Designing a nanobody against the transcriptional antiterminator Rof

Target, Rof from Acidithiobacillus: MASEPPYIPIGCALHSELELAAIQRRRVRLQLRDGRELRGIIADVWTEKGREYLRLRSEDGKEQVVDLAWMESVG

Starting nanobody, numbered sequentially along its chain: QVQLQESGGGLVQAGGSLRLSCAASGNTSSIRFTGWYRQAPGKERELVAGIRSGGGTDYADSVKGRFTISRDNAKNTVYLQMNSLKPEDTAVYYCAVNVDPRVIDYDDPDYWGQGTQVTVSS

The two are predicted to dock like this:
Amino acid sequence: MASEPPYIPIGCALHSELELAAIQRRRVRLQLRDGRELRGIIADVWTEKGREYLRLRSEDGKEQVVDLAWMESVG
Amino acid sequence: QVQLQESGGGLVQAGGSLRLSCAASGNTSSIRFTGWYRQAPGKERELVAGIRSGGGTDYADSVKGRFTISRDNAKNTVYLQMNSLKPEDTAVYYCAVNVDPRVIDYDDPDYWGQGTQVTVSS
Repeated sequence: MASEPPYIPIGCALHSELELAAIQRRRVRLQLRDGRELRGIIADVWTEKGREYLRLRSEDGKEQVVDLAWMESVG
Repeated sequence: QVQLQESGGGLVQAGGSLRLSCAASGNTSSIRFTGWYRQAPGKERELVAGIRSGGGTDYADSVKGRFTISRDNAKNTVYLQMNSLKPEDTAVYYCAVNVDPRVIDYDDPDYWGQGTQVTVSS
């Protein structure tokens, strides 16, 4: 079982859109590379040990942390 | 498969301190997040503090400044230092972990410990 997938950085446009959406507290739809769609407000975007993450808060009160390497798009 | 064993609970007077331990065994390299949760009688289980494998931490507002989560990788153990304890901190405290590298769902951990009782008397 792989302990850490290879880091594949997202493009500059997607990264900038995520950061702007976080600042604006805009509701987003996140499409992940595994086909999942997550909805909510991006509460934070940060880096840990060279990998980027976001914190997503959904309307039902769930909190999720997403590794940006698995992001496909944001709407 | 990950097994978790909590310890360190007990009875303490208000204003006192306790240190909880969560010892992990099994496939511990797969752990992406370890959280301490608590459940008081008649209430829903809530995340108290958590630590991600990269070292980042999160705390419930009700415990910020009083509780500290930390990790000893050599012992595969996560600690919760609880200071300035209040009667409302009385609960069963659970350790739980997420192993999904892509998305950490704080409300749906993959593995849980058995729990340890913390009782804070006035």

The structures and binding changes for every variant were predicted by computer, not measured.

Variant 1. Swapping proline 101 to methionine, in the binder's CDR3 loop, reduced predicted binding. The proline had only grazed target Pro5 and Asp67, and with methionine the binder could not be placed reliably. Proline restricts the backbone, so its value may have lain more in shaping the loop than in touching the target. The starting design remained the parent sequence.

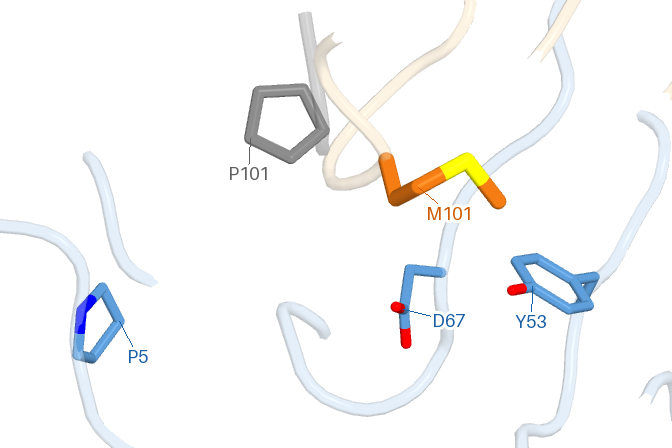
Proline 101 to methionine near target Pro5, Tyr53 and Asp67, with the old side chain in gray, the new one in orange and target residues in blue. In every panel, a dashed line is a polar contact in that particular model; the discussion ignores those that don't recur across predictions.

Variant 2. In CDR2, changing aspartate 58 to tryptophan made predicted binding weaker. The aspartate had formed a salt bridge with target Arg55, whereas the variant had no dependable binding arrangement. A bulky, neutral ring probably could not replace that pairing of opposite charges, and Asp58 stayed.

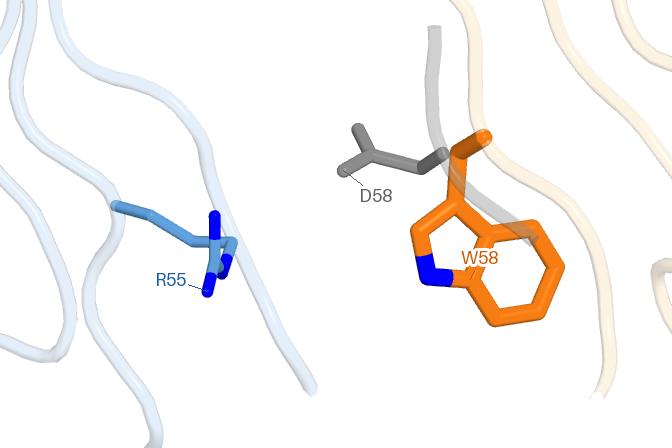
Aspartate 58 to tryptophan beside target Arg55.

Variant 3. With aspartate 107 to glutamine in CDR3, computed binding went up sharply. Both side chains rested against target Lys62, but glutamine added a hydrogen bond to the backbone of target Glu63, and binder Tyr106 gained packing against that same glutamate. The longer, neutral amide can donate a hydrogen bond, which likely suited this site better than a carboxylate. This variant became the parent sequence.

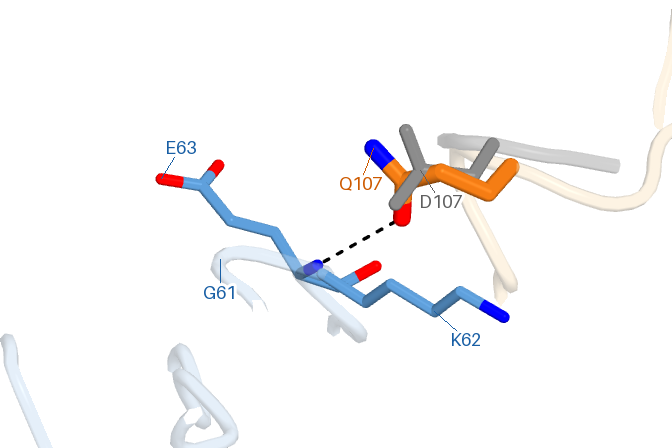
Aspartate 107 to glutamine, with target Gly61, Lys62 and Glu63.

Variant 4. At the same position, glutamine 107 to histidine was expected to hurt. Histidine kept the contact with target Lys62 and the hydrogen bond to the Glu63 backbone. It also packed against Glu63, while binder Pro101 settled onto target Pro5. These contacts did not explain the decline, a reminder that more contact need not mean a better prediction. Gln107 was retained.

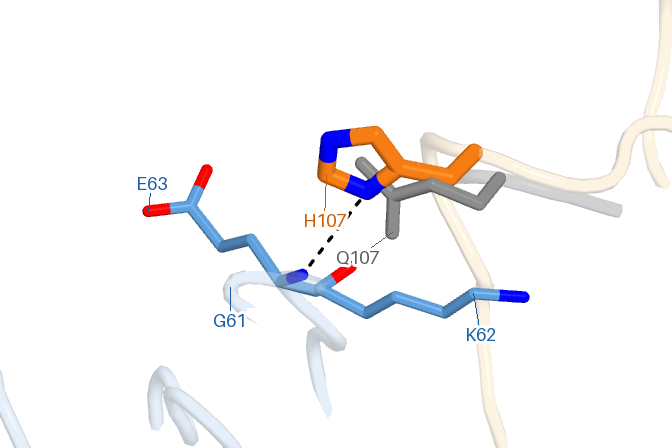
Glutamine 107 to histidine next to target Gly61, Lys62 and Glu63.

Variant 5. Changing glutamine 107 to lysine left predicted binding much weaker. Glutamine's contacts with target Lys62 and Glu63 gave way to an uncertain complex. One plausible cause was repulsion between the new positive charge and Lys62. The parent sequence stood.

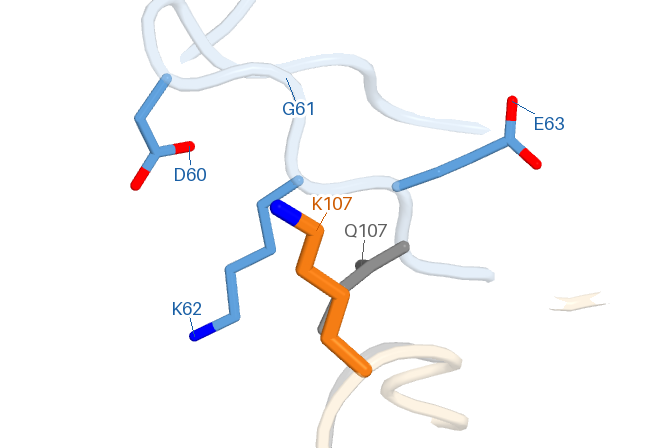
Glutamine 107 to lysine among target Asp60, Gly61, Lys62 and Glu63.

Variant 6. The swap of arginine 52 to lysine in CDR2 greatly reduced predicted binding. Arginine had lain against target Trp46 and Glu48 and formed a salt bridge with the latter, despite the nearby positive charge of target Arg55. The lysine variant could not be positioned with confidence and was dropped. Charge alone seemed insufficient here, so arginine's reach and flat guanidinium group probably mattered.

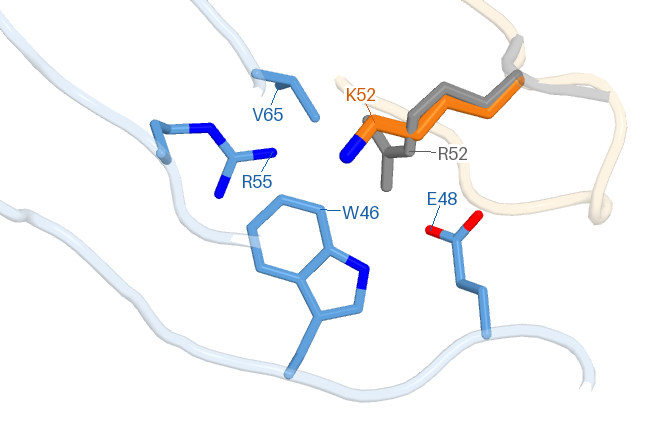
Arginine 52 to lysine, with the variant overlaid on the earlier design's pose, near target Trp46, Glu48, Arg55 and Val65.

Variant 7. Back in CDR3, aspartate 105 to threonine improved predicted binding. Aspartate had simply leaned on target Gln64. Threonine kept that contact, hydrogen-bonded to Gln64 and also packed against target Lys62, while binder Arg102 gained contact with target Asp34. A small side chain bearing both a hydroxyl and a methyl group apparently fitted well here. Thr105 joined Gln107 in the parent sequence.

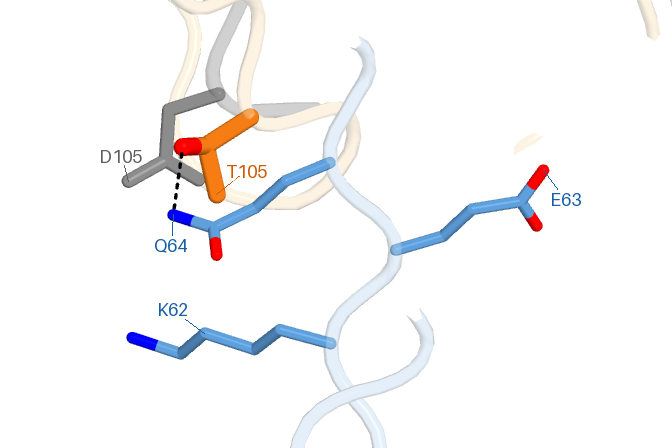
Aspartate 105 to threonine alongside target Lys62, Glu63 and Gln64.

Variant 8. After the swap of threonine 105 to lysine, computed binding went down steeply. Lysine still touched target Gln64 but lost the hydrogen bond to it and the packing against target Lys62. Aspartate had lacked those contacts too, but lysine's length and positive charge near Lys62 may have been a further burden. Threonine was kept.

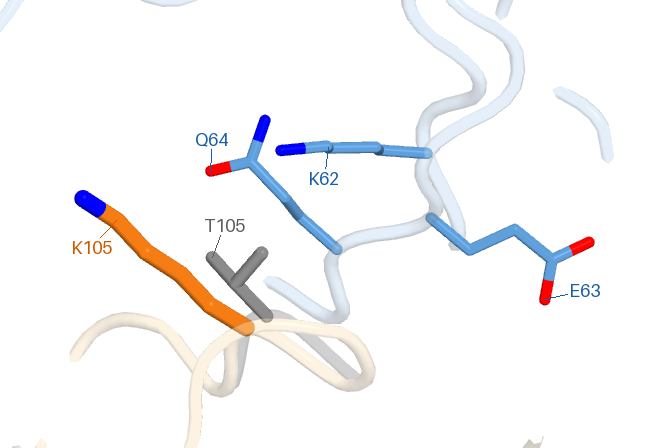
Threonine 105 to lysine, with target Lys62, Glu63 and Gln64.

Variant 9. Aspartate 100 to asparagine, also in CDR3, was expected to hurt badly. The aspartate had made a salt bridge with target Arg36, and no trustworthy pose emerged for the variant. Because asparagine is nearly the same size and shape, the comparison pointed to the negative charge as the important feature. Asp100 remained in place.

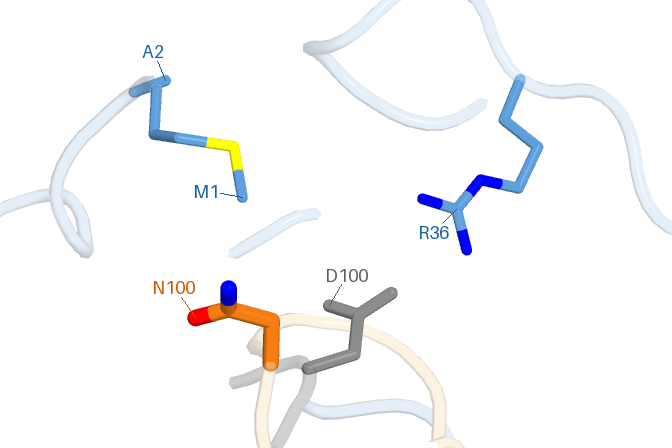
Aspartate 100 to asparagine near target Met1, Ala2 and Arg36.

Variant 10. Swapping glutamine 107 to aspartate restored the starting residue and made predicted binding far weaker. Glutamine had contacted target Lys62 and hydrogen-bonded to the Glu63 backbone, but the placement of the aspartate variant was too uncertain to assign contacts. The preference seen in variant 3 therefore held with Thr105 present, and the reversal was discarded.

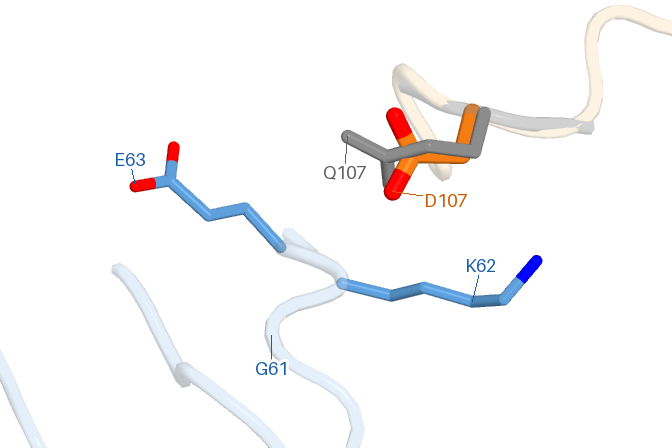
Glutamine 107 to aspartate beside target Gly61, Lys62 and Glu63.

Variant 11. In CDR1, arginine 32 to leucine sent computed binding down a long way. This arginine had hydrogen-bonded to the backbone of target Ser3 in the starting design, and in the current parent sequence it formed a salt bridge with target Glu4. With leucine, the modelled complex became unreliable. A hydrocarbon side chain can make neither interaction, which may explain the loss. Arg32 was kept.

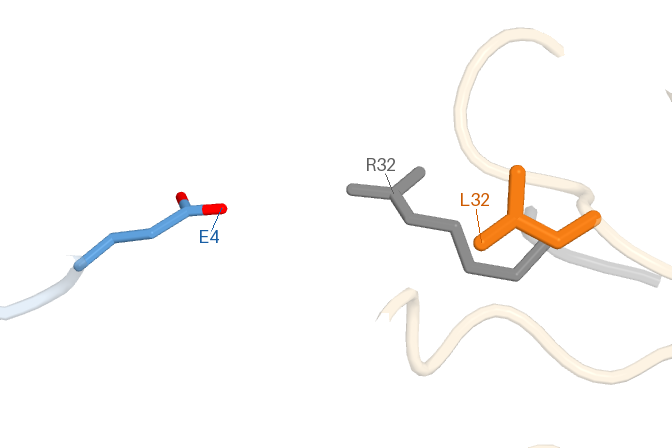
Arginine 32 to leucine next to target Glu4.

Variant 12. With valine 99 to leucine in CDR3, predicted binding was stronger. Neither residue made a consistent contact with the target, so the contacts offered no explanation. An indirect effect on the loop's shape or internal packing was possible but not demonstrated. Leu99 was carried forward with Thr105 and Gln107.

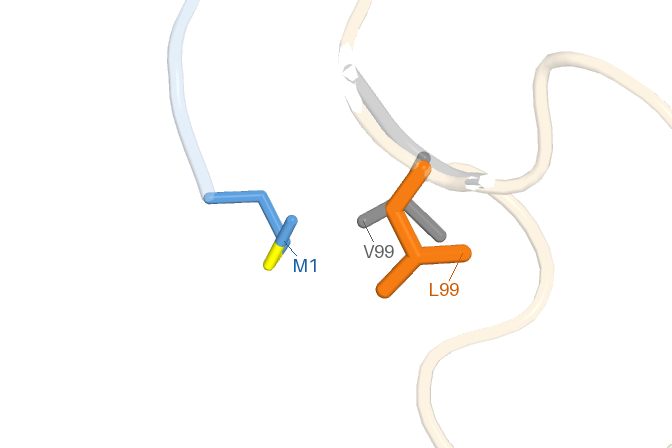
Valine 99 to leucine, shown with target Met1.

Variant 13. Changing asparagine 27 to glutamine in CDR1 left predicted binding essentially unchanged. Asparagine had just brushed target Met1, and glutamine had no persistent partner. Elsewhere, binder Asp58 came near the similarly charged target Glu63, without an evident net cost. Position 27 appeared peripheral, and the parent sequence kept its asparagine.

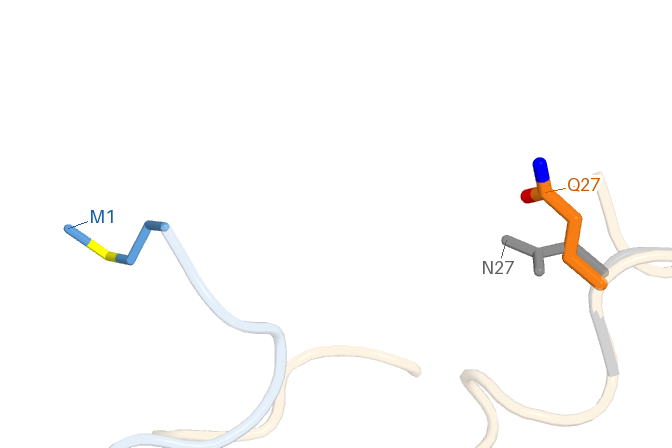
Asparagine 27 to glutamine, shown with target Met1.

Variant 14. For glycine 56 to leucine in CDR2, predicted binding was greatly reduced. Glycine had made only glancing contact with target Glu48, whereas leucine pressed against both Trp46 and Glu48. That added packing did not account for the result. The loop may have needed glycine's backbone freedom, or leucine may have crowded the patch used by binder Arg52. The swap was not adopted.

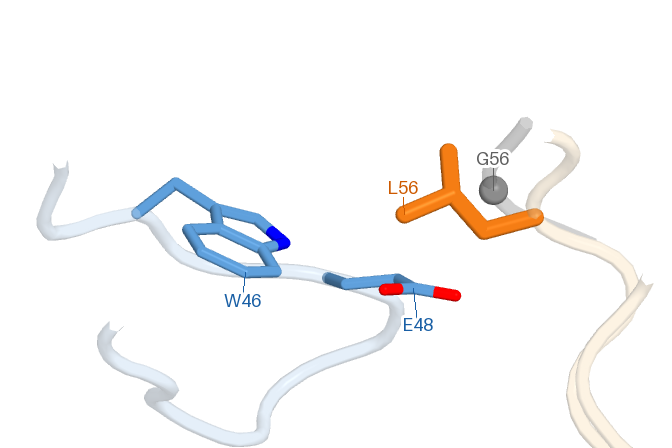
Glycine 56 to leucine near target Trp46 and Glu48.

Variant 15. The CDR3 swap of arginine 102 to tyrosine was expected to help. Arginine had formed a salt bridge with target Asp34 and rested on Trp70, but it also sat close to the positive target Arg36. Tyrosine preserved the Trp70 contact and a backbone-to-backbone hydrogen bond with target Asp67, and added packing against Pro5 and Asp67. Binder Ser29 also gained a backbone hydrogen bond with target Ser3. Broader packing and relief from repulsion plausibly outweighed the lost salt bridge, and Tyr102 entered the parent sequence.

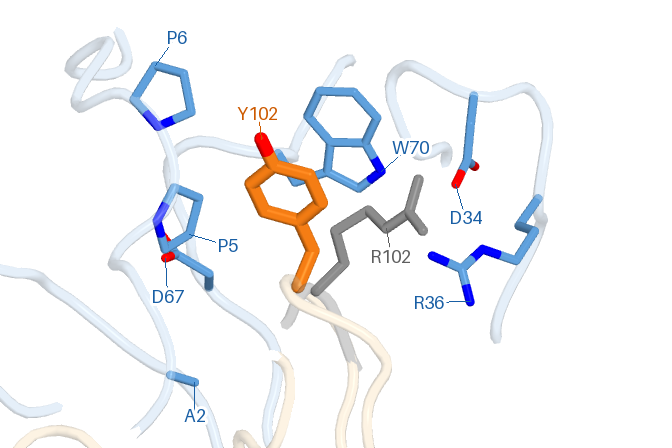
Arginine 102 to tyrosine among target residues including Pro5, Asp34, Arg36, Asp67 and Trp70.

Variant 16. With arginine 52 to phenylalanine in CDR2, computed binding went down. The salt bridge to target Glu48 disappeared, and the ring lay against target Val65 instead. The backbones of binder Gly54 and Gly56 gained hydrogen bonds to target Lys49 and Glu48, respectively, while binder Ser29 lost its bond to target Ser3. Neither the new contacts nor the removal of a like charge near target Arg55 seemed to repay these losses, so Arg52 stayed.

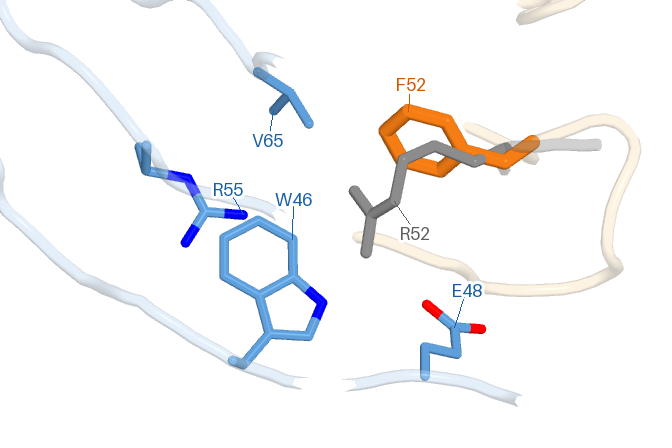
Arginine 52 to phenylalanine, with target Trp46, Glu48, Arg55 and Val65.

Variant 17. Serine 29 to asparagine, in CDR1, made little difference to predicted binding. Serine's backbone had hydrogen-bonded with that of target Ser3, and asparagine made the same kind of bond with target Ala2. A contact made through the main chain may have cared little which of these side chains was attached. The parent sequence was left as it was.

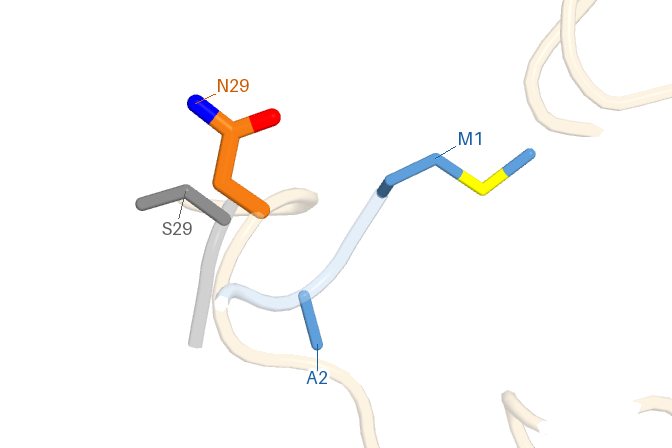
Serine 29 to asparagine beside target Met1 and Ala2.

Variant 18. On swapping arginine 52 to leucine, predicted binding became much weaker. The salt bridge with target Glu48 was replaced by only a faint touch, and arginine was again retained. Taken with the lysine and phenylalanine variants, this suggested that the site favored arginine's combination of charge, length and flat shape over either positive charge or hydrophobic bulk alone.

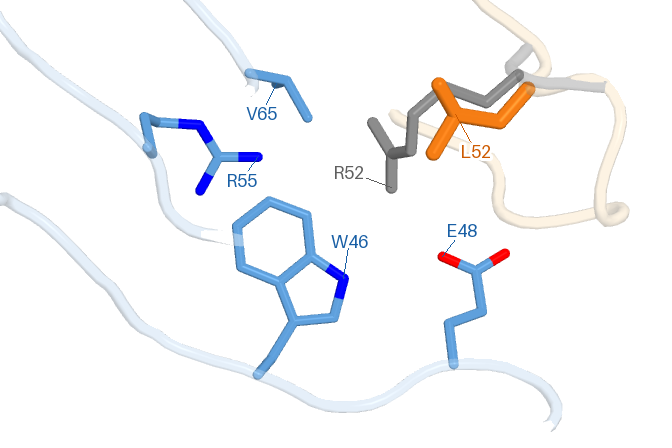
Arginine 52 to leucine near target Trp46, Glu48, Arg55 and Val65.

The best design overall was variant 15, which combined valine 99 to leucine, arginine 102 to tyrosine, aspartate 105 to threonine and aspartate 107 to glutamine, all in CDR3. Its predicted binding was far stronger than that of the starting nanobody, and its interface was modelled with confidence.

Final sequence: QVQLQESGGGLVQAGGSLRLSCAASGNTSSIRFTGWYRQAPGKERELVAGIRSGGGTDYADSVKGRFTISRDNAKNTVYLQMNSLKPEDTAVYYCAVNLDPYVITYQDPDYWGQGTQVTVSS

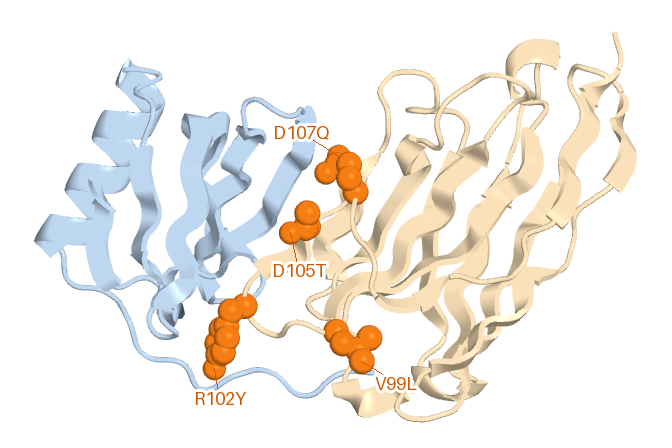
The whole final complex, with the target in pale blue, the binder in pale orange and side chains that differ from the start as orange spheres.

The predictions favored a binder whose CDR3 ran along a strand of Rof, with the backbones of binder Tyr102, Ile104 and Tyr106 hydrogen-bonded to target Asp67, Val65 and Glu63, respectively. Binder Val103 nestled against target Arg36, Leu38, Gln64 and Val66, although positions 103, 104 and 106 were never varied. The preferred side chains along this loop were proline at 101, an aromatic ring at 102 against target Pro5 and Trp70, a small hydrogen-bonding residue at 105 facing target Gln64, and a neutral amide at 107 reaching the target's Glu63 backbone. Leucine was preferred to valine at 99 for reasons the contacts did not reveal.

Charge was favored where it had a suitable partner: binder Asp100 with target Arg36, binder Asp58 with target Arg55, and binder Arg52 with target Glu48. Arginine was also preferred to leucine at binder position 32, although it was not among the final design's main contacts. The predictions argued against disturbing those pairs, even by conservative swaps, and against lysine or aspartate at 105 and 107, histidine at 107, or a bulky residue such as leucine in place of Gly56.